A binder that lies along the strands of a target faces a chemical problem: its backbone must find hydrogen-bond partners while its side chains fit a mixture of greasy and polar surfaces. The target here was the macrolide export ATP-binding/permease protein MacB from Bacillota, possibly just one domain of it, and the binder was an 86-residue miniprotein. All structures and outcomes were computational predictions, untested by experiment.

Target sequence: MFQQYYLLPNLNVDKNVKMGADLVGNREYKQIIEAVGLNDKTDKFPSELSGGEQQRVSVARALAKKPKVLFLDEPTGALDEETGRLILDYIFKLHKKLHFTIIMVTHNTNIADMANTVIKMNSGKVVESYSNREQKSAYVIGW

Starting binder: PDDEEDEELKEIKENLLDIAKLIKKDLEEDGNPFIILFPDPDDDDDDSKLDKIMIKLLREYFDYVYENDKDFTEESFSSFVNDVLF

Predicted complex (target, then binder):
């Protein structure tokens, strides 16, 4: 179940992300808020944000923990195309800037073009794996 | 000891190792790769459970490696399988 973007409704953006940062003493979490494009909304509460903005706060909170690996389970499954592309673009750009590994679970074959490697599974077994020579941006892939 | 359950557990271990080796290869070549796990789109209860189980075990393996300050090697994978799963 995709629970990583469930925000605490009585905390603003800054406080939601700070929760992740405090676990590891990350005093530079505000740079992550800026990176996800929410610098002007730090005082807003989740009810004042669009679904895509809430997802960006959730990603920022996860990244504030400074993980070496970010596991994303169907991160665009509840989002429309425009919002989905925006979130994938932010995640991809952060991945390149902050140097963490992404492992993403998705049923969307179009998103596969963004990855270094795709591992197709059936009944717990690998049935195909391939690597992309070039990773496409979220705005070039189909949907 | 050598019943149907042992064969099922052996198959799960082998499949998990196959996935981990593919991920390890990318980690060695890229350092910080973007990897997609593409589970079976069919919503069969048995098939869906196995892919979800594999994904959960992979997440647990990565946590095990990082919590114990290990590298992604066949040794750490074998330790995870033997110490955590069995």
């Amino acid at each position: 179940m995709f629970q990583q973007y469930y925000l605490l409704p009585n905390l603003n953006v800054d406080k939601n992300v700070k929760m992740g940062a405090d676990l590891v003493g990350n005093r530079e979490y505000k740079q992550i808020i800026e990176a996800v494009g929410l610098n002007d909304k730090t005082d807003k509460f989740p009810s004042e944000l669009s679904g895509g903005e809430q997802q960006r706060v959730s990603v920022a909170r996860a990244l504030a923990k400074k993980p070496k690996v970010l596991f994303l389970d169907e991160p665009t499954g509840a989002l429309d195309e425009e919002t989905g592309r925006l979130i994938l673009d932010y995640i991809f750009k952060l991945h390149k800037k902050l140097h963490f590994t992404i492992i993403m679970v998705t049923h969307n074959t179009n998103i596969a073009d963004m990855a270094n490697t795709v591992i197709k599974m059936n009944s717990g077994k690998v049935v195909e794996s391939y690597s992309n020579r070039e990773q496409k941006s979220a705005y070039v892939i189909g949907w | 000891p050598d019943d149907e359950e042992d064969e099922e557990l052996k198959e799960i271990k082998e499949n998990l190792l196959d996935i981990a080796k593919l991920i390890k290869k990318d980690l060695e070549e890229d350092g910080n790769p973007f990897i997609i796990l593409f589970p079976d789109p069919d919503d069969d209860d048995d098939d869906s459970k196995l892919d979800k189980i594999m994904i959960k075990l992979l997440r647990e393996y990565f946590d095990y490696v990082y919590e114990n300050d290990k590298d992604f090697t066949e040794e750490s994978f074998s330790s995870f399988v033997n110490d955590v799963l069995f």

In the starting model, binder residues 34 to 39 formed a strand that paired with target strands on both sides, while two binder helices added contacts. Each mutant was compared with the parent sequence, meaning the best design up to that point. Throughout, the residues changed are the binder's, and those they touched are the target's.

The first mutant had threonine in place of Leu27, arginine in place of Phe34 and lysine in place of Arg59. Leu27 had touched Thr101, Arg59 had touched Phe71, and Phe34 had nestled among Phe92, His95, Ile102, Met104, Met114 and Ala115. Together, the changes impaired predicted binding. The binder shifted and Arg34 left the largely hydrophobic pocket, probably a poor home for a charge. Thr27 only grazed Thr101, while Lys59 kept its contact.

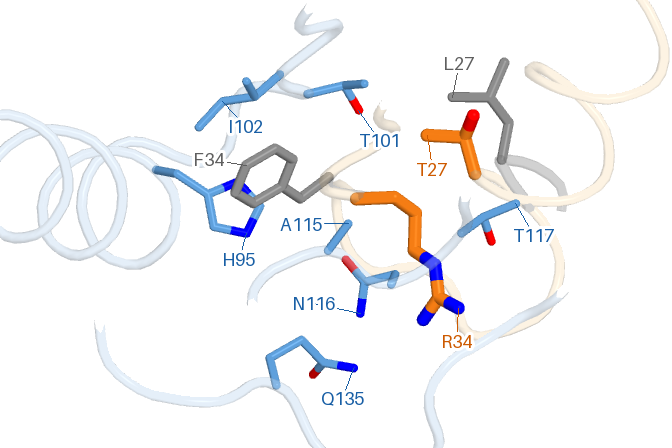
Arginine at 34 and threonine at 27 near target His95, Thr101 and Ile102, with old side chains gray, new ones orange and target residues blue. The close-ups each come from a single predicted structure, whose polar contacts are dashed; the text counts only contacts that most of the models share.

Next came valine in place of Ile35, which had rested on Ile119, and phenylalanine in place of Leu50, which had touched Ser123. Predicted binding was judged equivalent to the parent's. Both contacts survived, and valine, branched at its beta carbon like isoleucine, presumably suited the strand equally well.

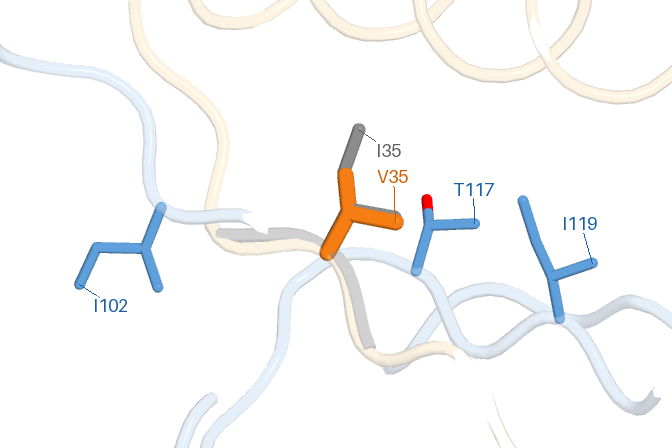
Valine in place of Ile35, with target Ile102, Thr117 and Ile119.

Another mutant carried alanine in place of Leu37 and leucine in place of Asp51. Leu37 had lain against Ile103, Val105 and Ile119, and Asp51 had hydrogen-bonded to the backbone of Ser123 and Gly124. The modelled interaction became far weaker. No reliable bound arrangement emerged, so contacts could not explain it, though alanine may have left a hydrophobic gap.

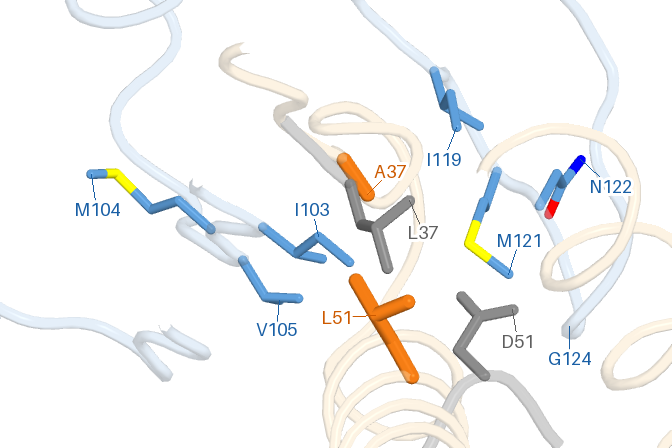
Alanine at 37 and leucine at 51, with target Ile103, Val105, Ile119 and Gly124.

Valine in place of Ile19, tryptophan in place of Leu22 and leucine in place of Arg59 altered residues that had touched Met121 and Val126, Ile119 and Val126, and Phe71, respectively. The binder was predicted to hold on more loosely. Val19 lost Met121, Trp22 traded Ile119 for Ser129, and Leu59 still met Phe71. The first helix probably fitted its hydrophobic patch less well.

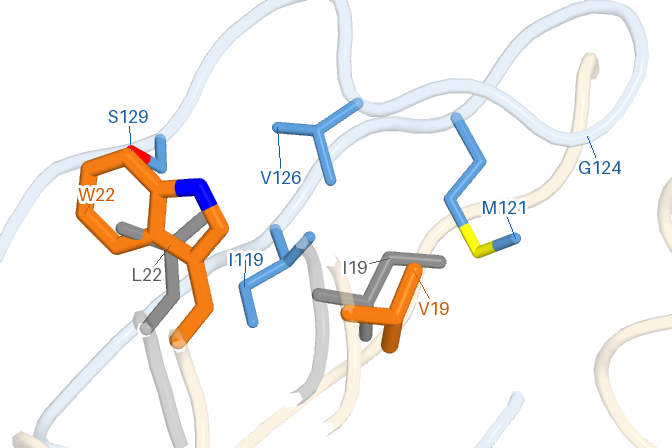
Tryptophan at 22 and valine at 19, with target Ile119, Met121, Val126 and Ser129.

Leucine in place of Asp2, which had no steady contact, came with asparagine in place of Phe38, which had lain against His107, Asn108, Thr109 and Lys120. The pair improved predicted binding, and this mutant became the parent sequence. Asn38 hydrogen-bonded to the backbone of Thr106, and the binder's Pro39 gained a backbone bond to His107. Since Leu2 stayed off the target, a small amide suiting these polar surroundings was the likelier cause.

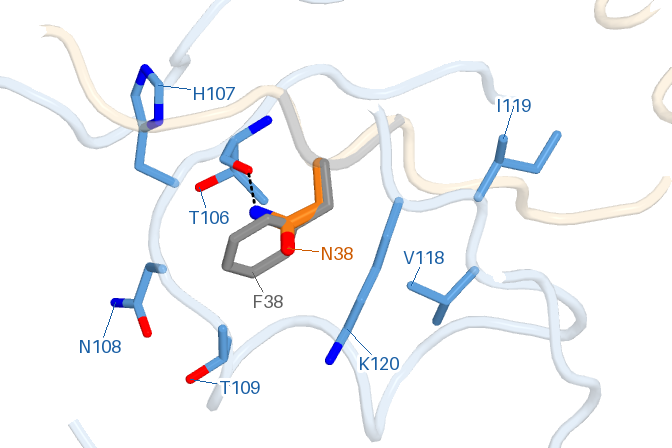
Asparagine in place of Phe38, with target Thr106, His107, Asn108 and Lys120.

The following mutant had tyrosine in place of Asp30, which had only brushed Asn116, and valine in place of Ile36, which had touched Thr106, Ile111, Ala112, Ala115 and Val118. Its computed binding was judged better, and both changes were carried forward. Tyr30 settled against Asn116, Val36 gave up Ile111, and the binder's Asp40 gained a hydrogen bond to Asn122. Either the ring's added surface or an easier strand fit could have helped.

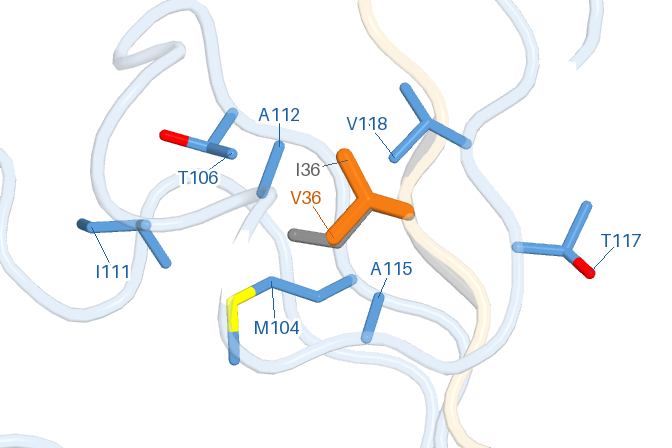
Valine in place of Ile36, with target Thr106, Ile111, Ala112 and Val118.

Serine in place of Asp26, a hydrogen-bond partner of Thr117, was combined with asparagine in place of Asp51, the partner of Ser123 and Gly124. The predicted interaction was neither stronger nor weaker. Both neutral replacements kept those bonds, suggesting that neither charge was needed.

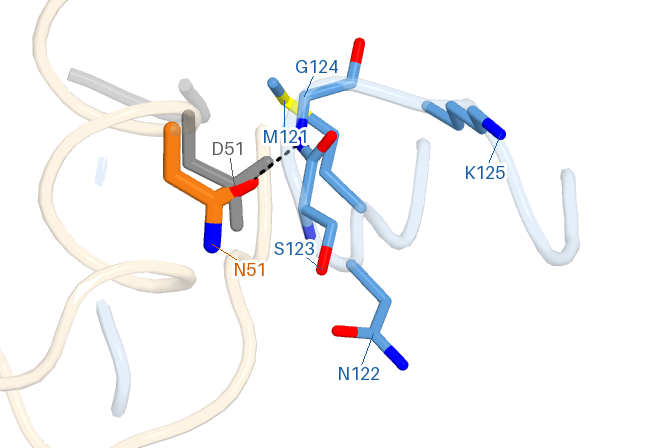
Asparagine in place of Asp51, with target Ser123 and Gly124.

Asparagine in place of Asp47 and glutamate in place of Phe62 altered a hydrogen bond to Ser123 and a contact with Val69 and Ile103. The binder's modelled grip loosened. Asn47 bonded to His107 instead, and Glu62 made no lasting contact, plausibly because a carboxylate is ill suited to covering aliphatic side chains.

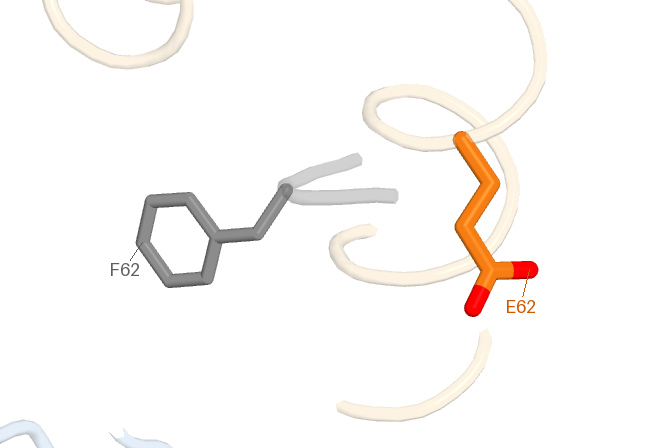
Glutamate in place of Phe62, with the old binder laid onto the new pose and no target residue close enough to draw.

Phenylalanine in place of Val36, which had touched Thr106, Ala112, Ala115 and Val118, was tried with leucine in place of Asp51, beside the Ser123 turn. The changes had no appreciable effect on predicted binding. Phe36 exchanged Ala115 for Ile111, and Leu51 touched Met121 without the old hydrogen bonds. Leucine's acceptance here pointed to Ala37 as the main cause of the earlier large loss.

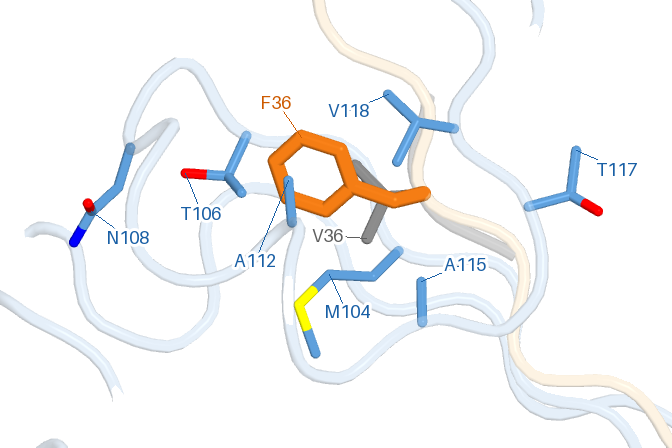
Phenylalanine in place of Val36, with target Thr106, Ala112, Ala115 and Val118.

One mutant combined serine in place of Asp26, valine in place of Leu37 and methionine in place of Leu50, whose partners had been Thr117, the Ile103, Val105 and Ile119 cluster, and Ser123, respectively. Computed binding was judged equivalent. Ser26 and Met50 kept their partners, but Val37 retained only its backbone bonds. A branched hydrocarbon apparently sufficed even without leucine's reach.

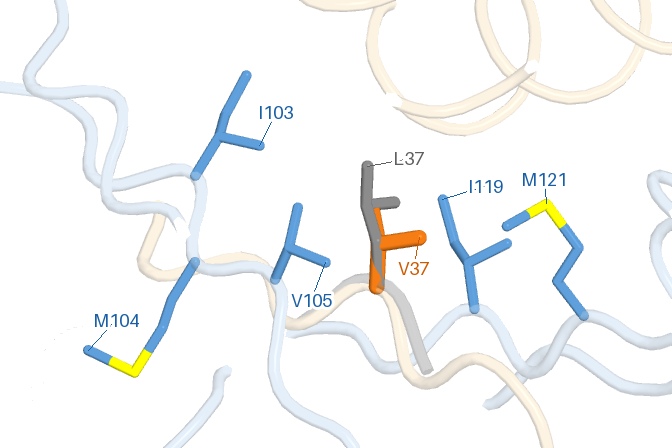
Valine in place of Leu37, with target Ile103, Val105 and Ile119.

Serine in place of Asp26, beside Thr117, was also paired with leucine in place of the pocket residue Phe34. The modelled interaction was about as strong as the parent's. Ser26 again bonded to Thr117, and Leu34 lost the two methionines but kept Phe92, His95, Ile102 and Ala115, so aromaticity seemed dispensable.

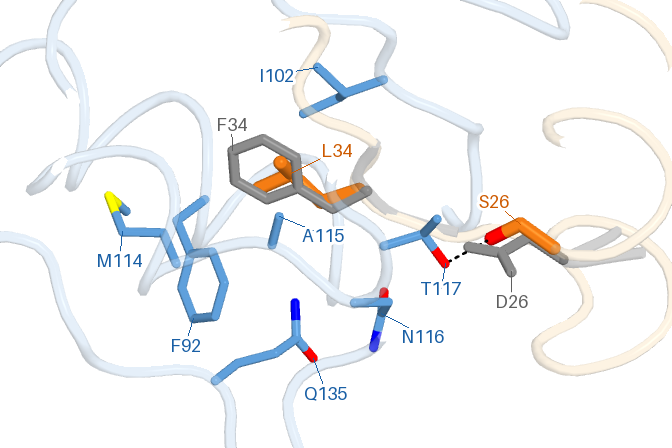
Leucine at 34 and serine at 26, with target Phe92, Ile102, Ala115 and Thr117.

Tryptophan in place of Ile19, which had touched Met121, came with tyrosine in place of the binder's Asp71, which had no steady partner. The binder was predicted to hold on less tightly. Tyr71 stayed clear, while Trp19 kept Met121, added Val126 and bonded to the Gly124 backbone. These gains did not explain the result.

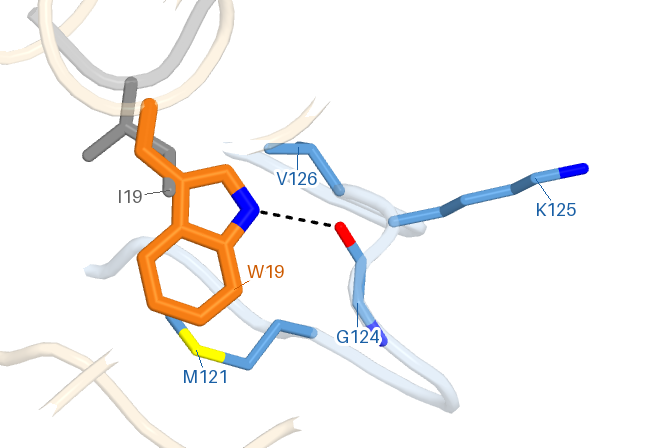
Tryptophan in place of Ile19, with target Met121, Gly124 and Val126.

Arginine in place of Leu22, threonine in place of Leu37 and leucine in place of the binder's Phe72 were introduced together. Both original leucines had touched Ile119 and nearby aliphatic residues, whereas Phe72 had no steady contact. Predicted binding was severely impaired. Arg22 only skimmed the surface, and Thr37 lost its side-chain contacts and the backbone bond to Met104. Since similarly shaped valine had been tolerated at 37, polarity at either site was a likely cause.

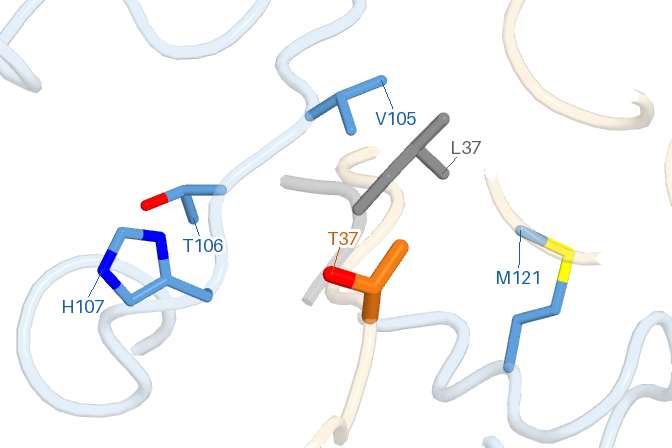
Threonine in place of Leu37, with the old binder laid onto the new pose, near target Val105, Thr106 and Met121.

Valine in place of Ile23, which had touched Ile103, accompanied serine in place of Phe34 in the Phe92 pocket. Computed binding was judged worse. Val23 scarcely reached Ile103, and Ser34 gained hydrogen bonds to Asn116 but lost Ile102 and both methionines. Polar bonds probably could not repay the lost hydrophobic burial.

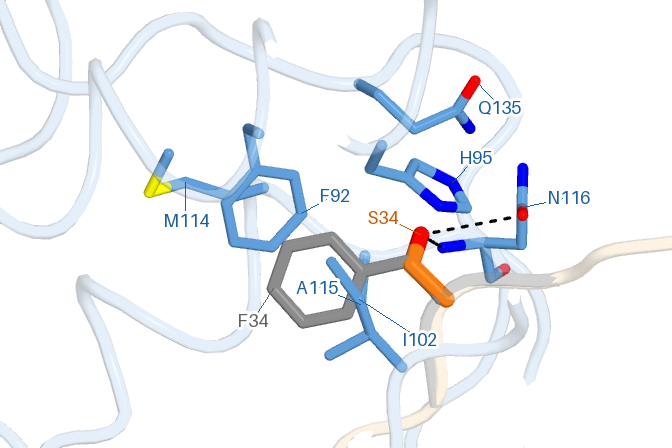
Serine in place of Phe34, with target Phe92, Ile102, Met114 and Asn116.

A further mutant had leucine in place of Ile35, phenylalanine in place of Pro41 and tyrosine in place of Phe72. Ile35 had touched Ile119, Pro41 had touched His107, and Phe72 had lacked a partner. The predicted interaction weakened. Leu35 swapped Ile119 for Thr117, Phe41 hardly met His107, and Tyr72 reached Val69. Losing beta branching in the strand, or proline's rigidity in the loop, may have been responsible.

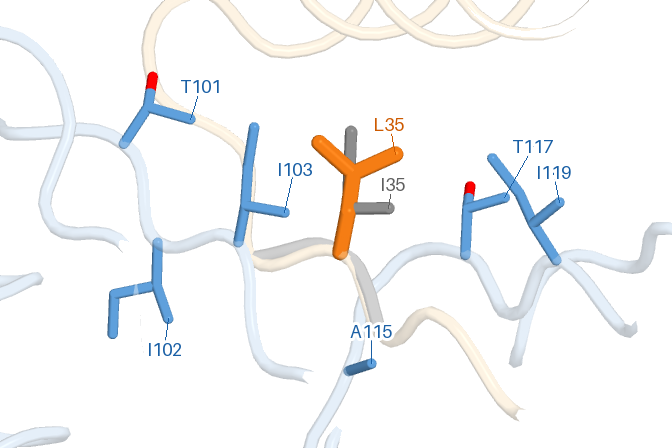
Leucine in place of Ile35, with target Thr117 and Ile119.

Glycine in place of Asp26 and tryptophan in place of Ile35 altered the partners of Thr117 and Ile119. The binder held on more loosely in the prediction. Gly26 lost contact and may have destabilized its helix. Trp35 touched Ile103, Thr117 and Ile119 but, like leucine, lacked a beta branch.

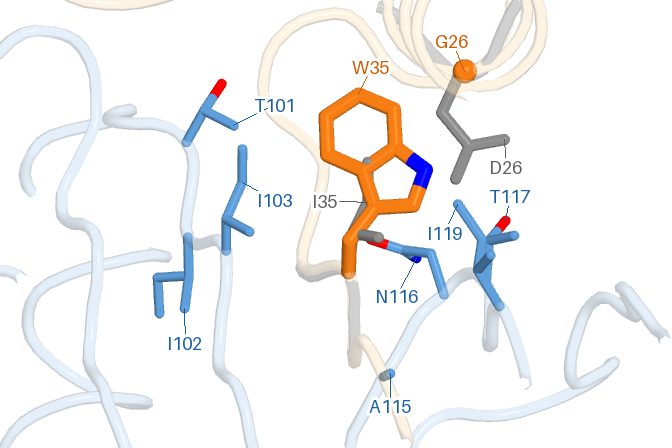
Tryptophan at 35 and glycine at 26, with target Ile103, Thr117 and Ile119.

Valine in place of Ala20 and lysine in place of Glu67, both without steady contacts, came with methionine in place of Asp51, which had bonded to Ser123 and Gly124. The changes improved predicted binding and were kept. Val20 and Lys67 remained off the target, while Met51 traded hydrogen bonds for contact with Val105 and Met121. Its flexible chain reached Val105, as leucine had not, which may explain the gain, although the other changes could have contributed.

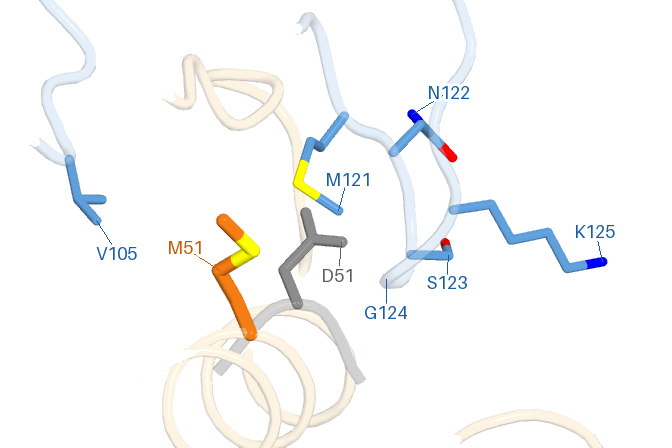
Methionine in place of Asp51, with target Val105, Met121, Ser123 and Gly124.

This mutant was the best overall, with a confidently modelled interface and far better predicted binding than the start. It carried Leu2, Val20, Tyr30, Val36, Asn38, Met51 and Lys67.

Final binder: PLDEEDEELKEIKENLLDIVKLIKKDLEEYGNPFIVLNPDPDDDDDDSKLMKIMIKLLREYFDYVYKNDKDFTEESFSSFVNDVLF

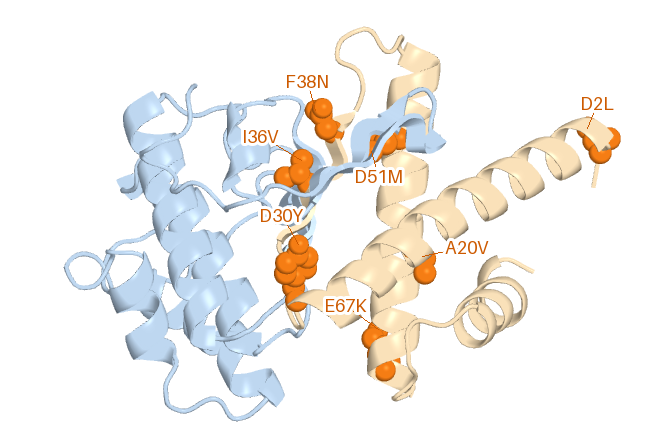
The final complex, with the target pale blue, the binder pale orange and side chains differing from the start as orange spheres.

Because changes came in groups, the lessons about single positions remained inferences. The predictions favored a binder strand paired with target residues 102 to 106 and 116 to 121. Along it, they favored phenylalanine or leucine at 34, isoleucine or valine at 35, a hydrophobic residue such as valine at 36, leucine or valine at 37, and asparagine at 38. On the helices, they favored Ile19, Leu22, a hydrogen-bonding aspartate or serine at 26, Tyr30, Met51 and Phe62. They disfavored charged or polar side chains at 22, 34, 37 and 62, alanine at 37, glycine at 26, and tryptophan at 19, 22 or 35, where extra bulk did not bring better predicted binding.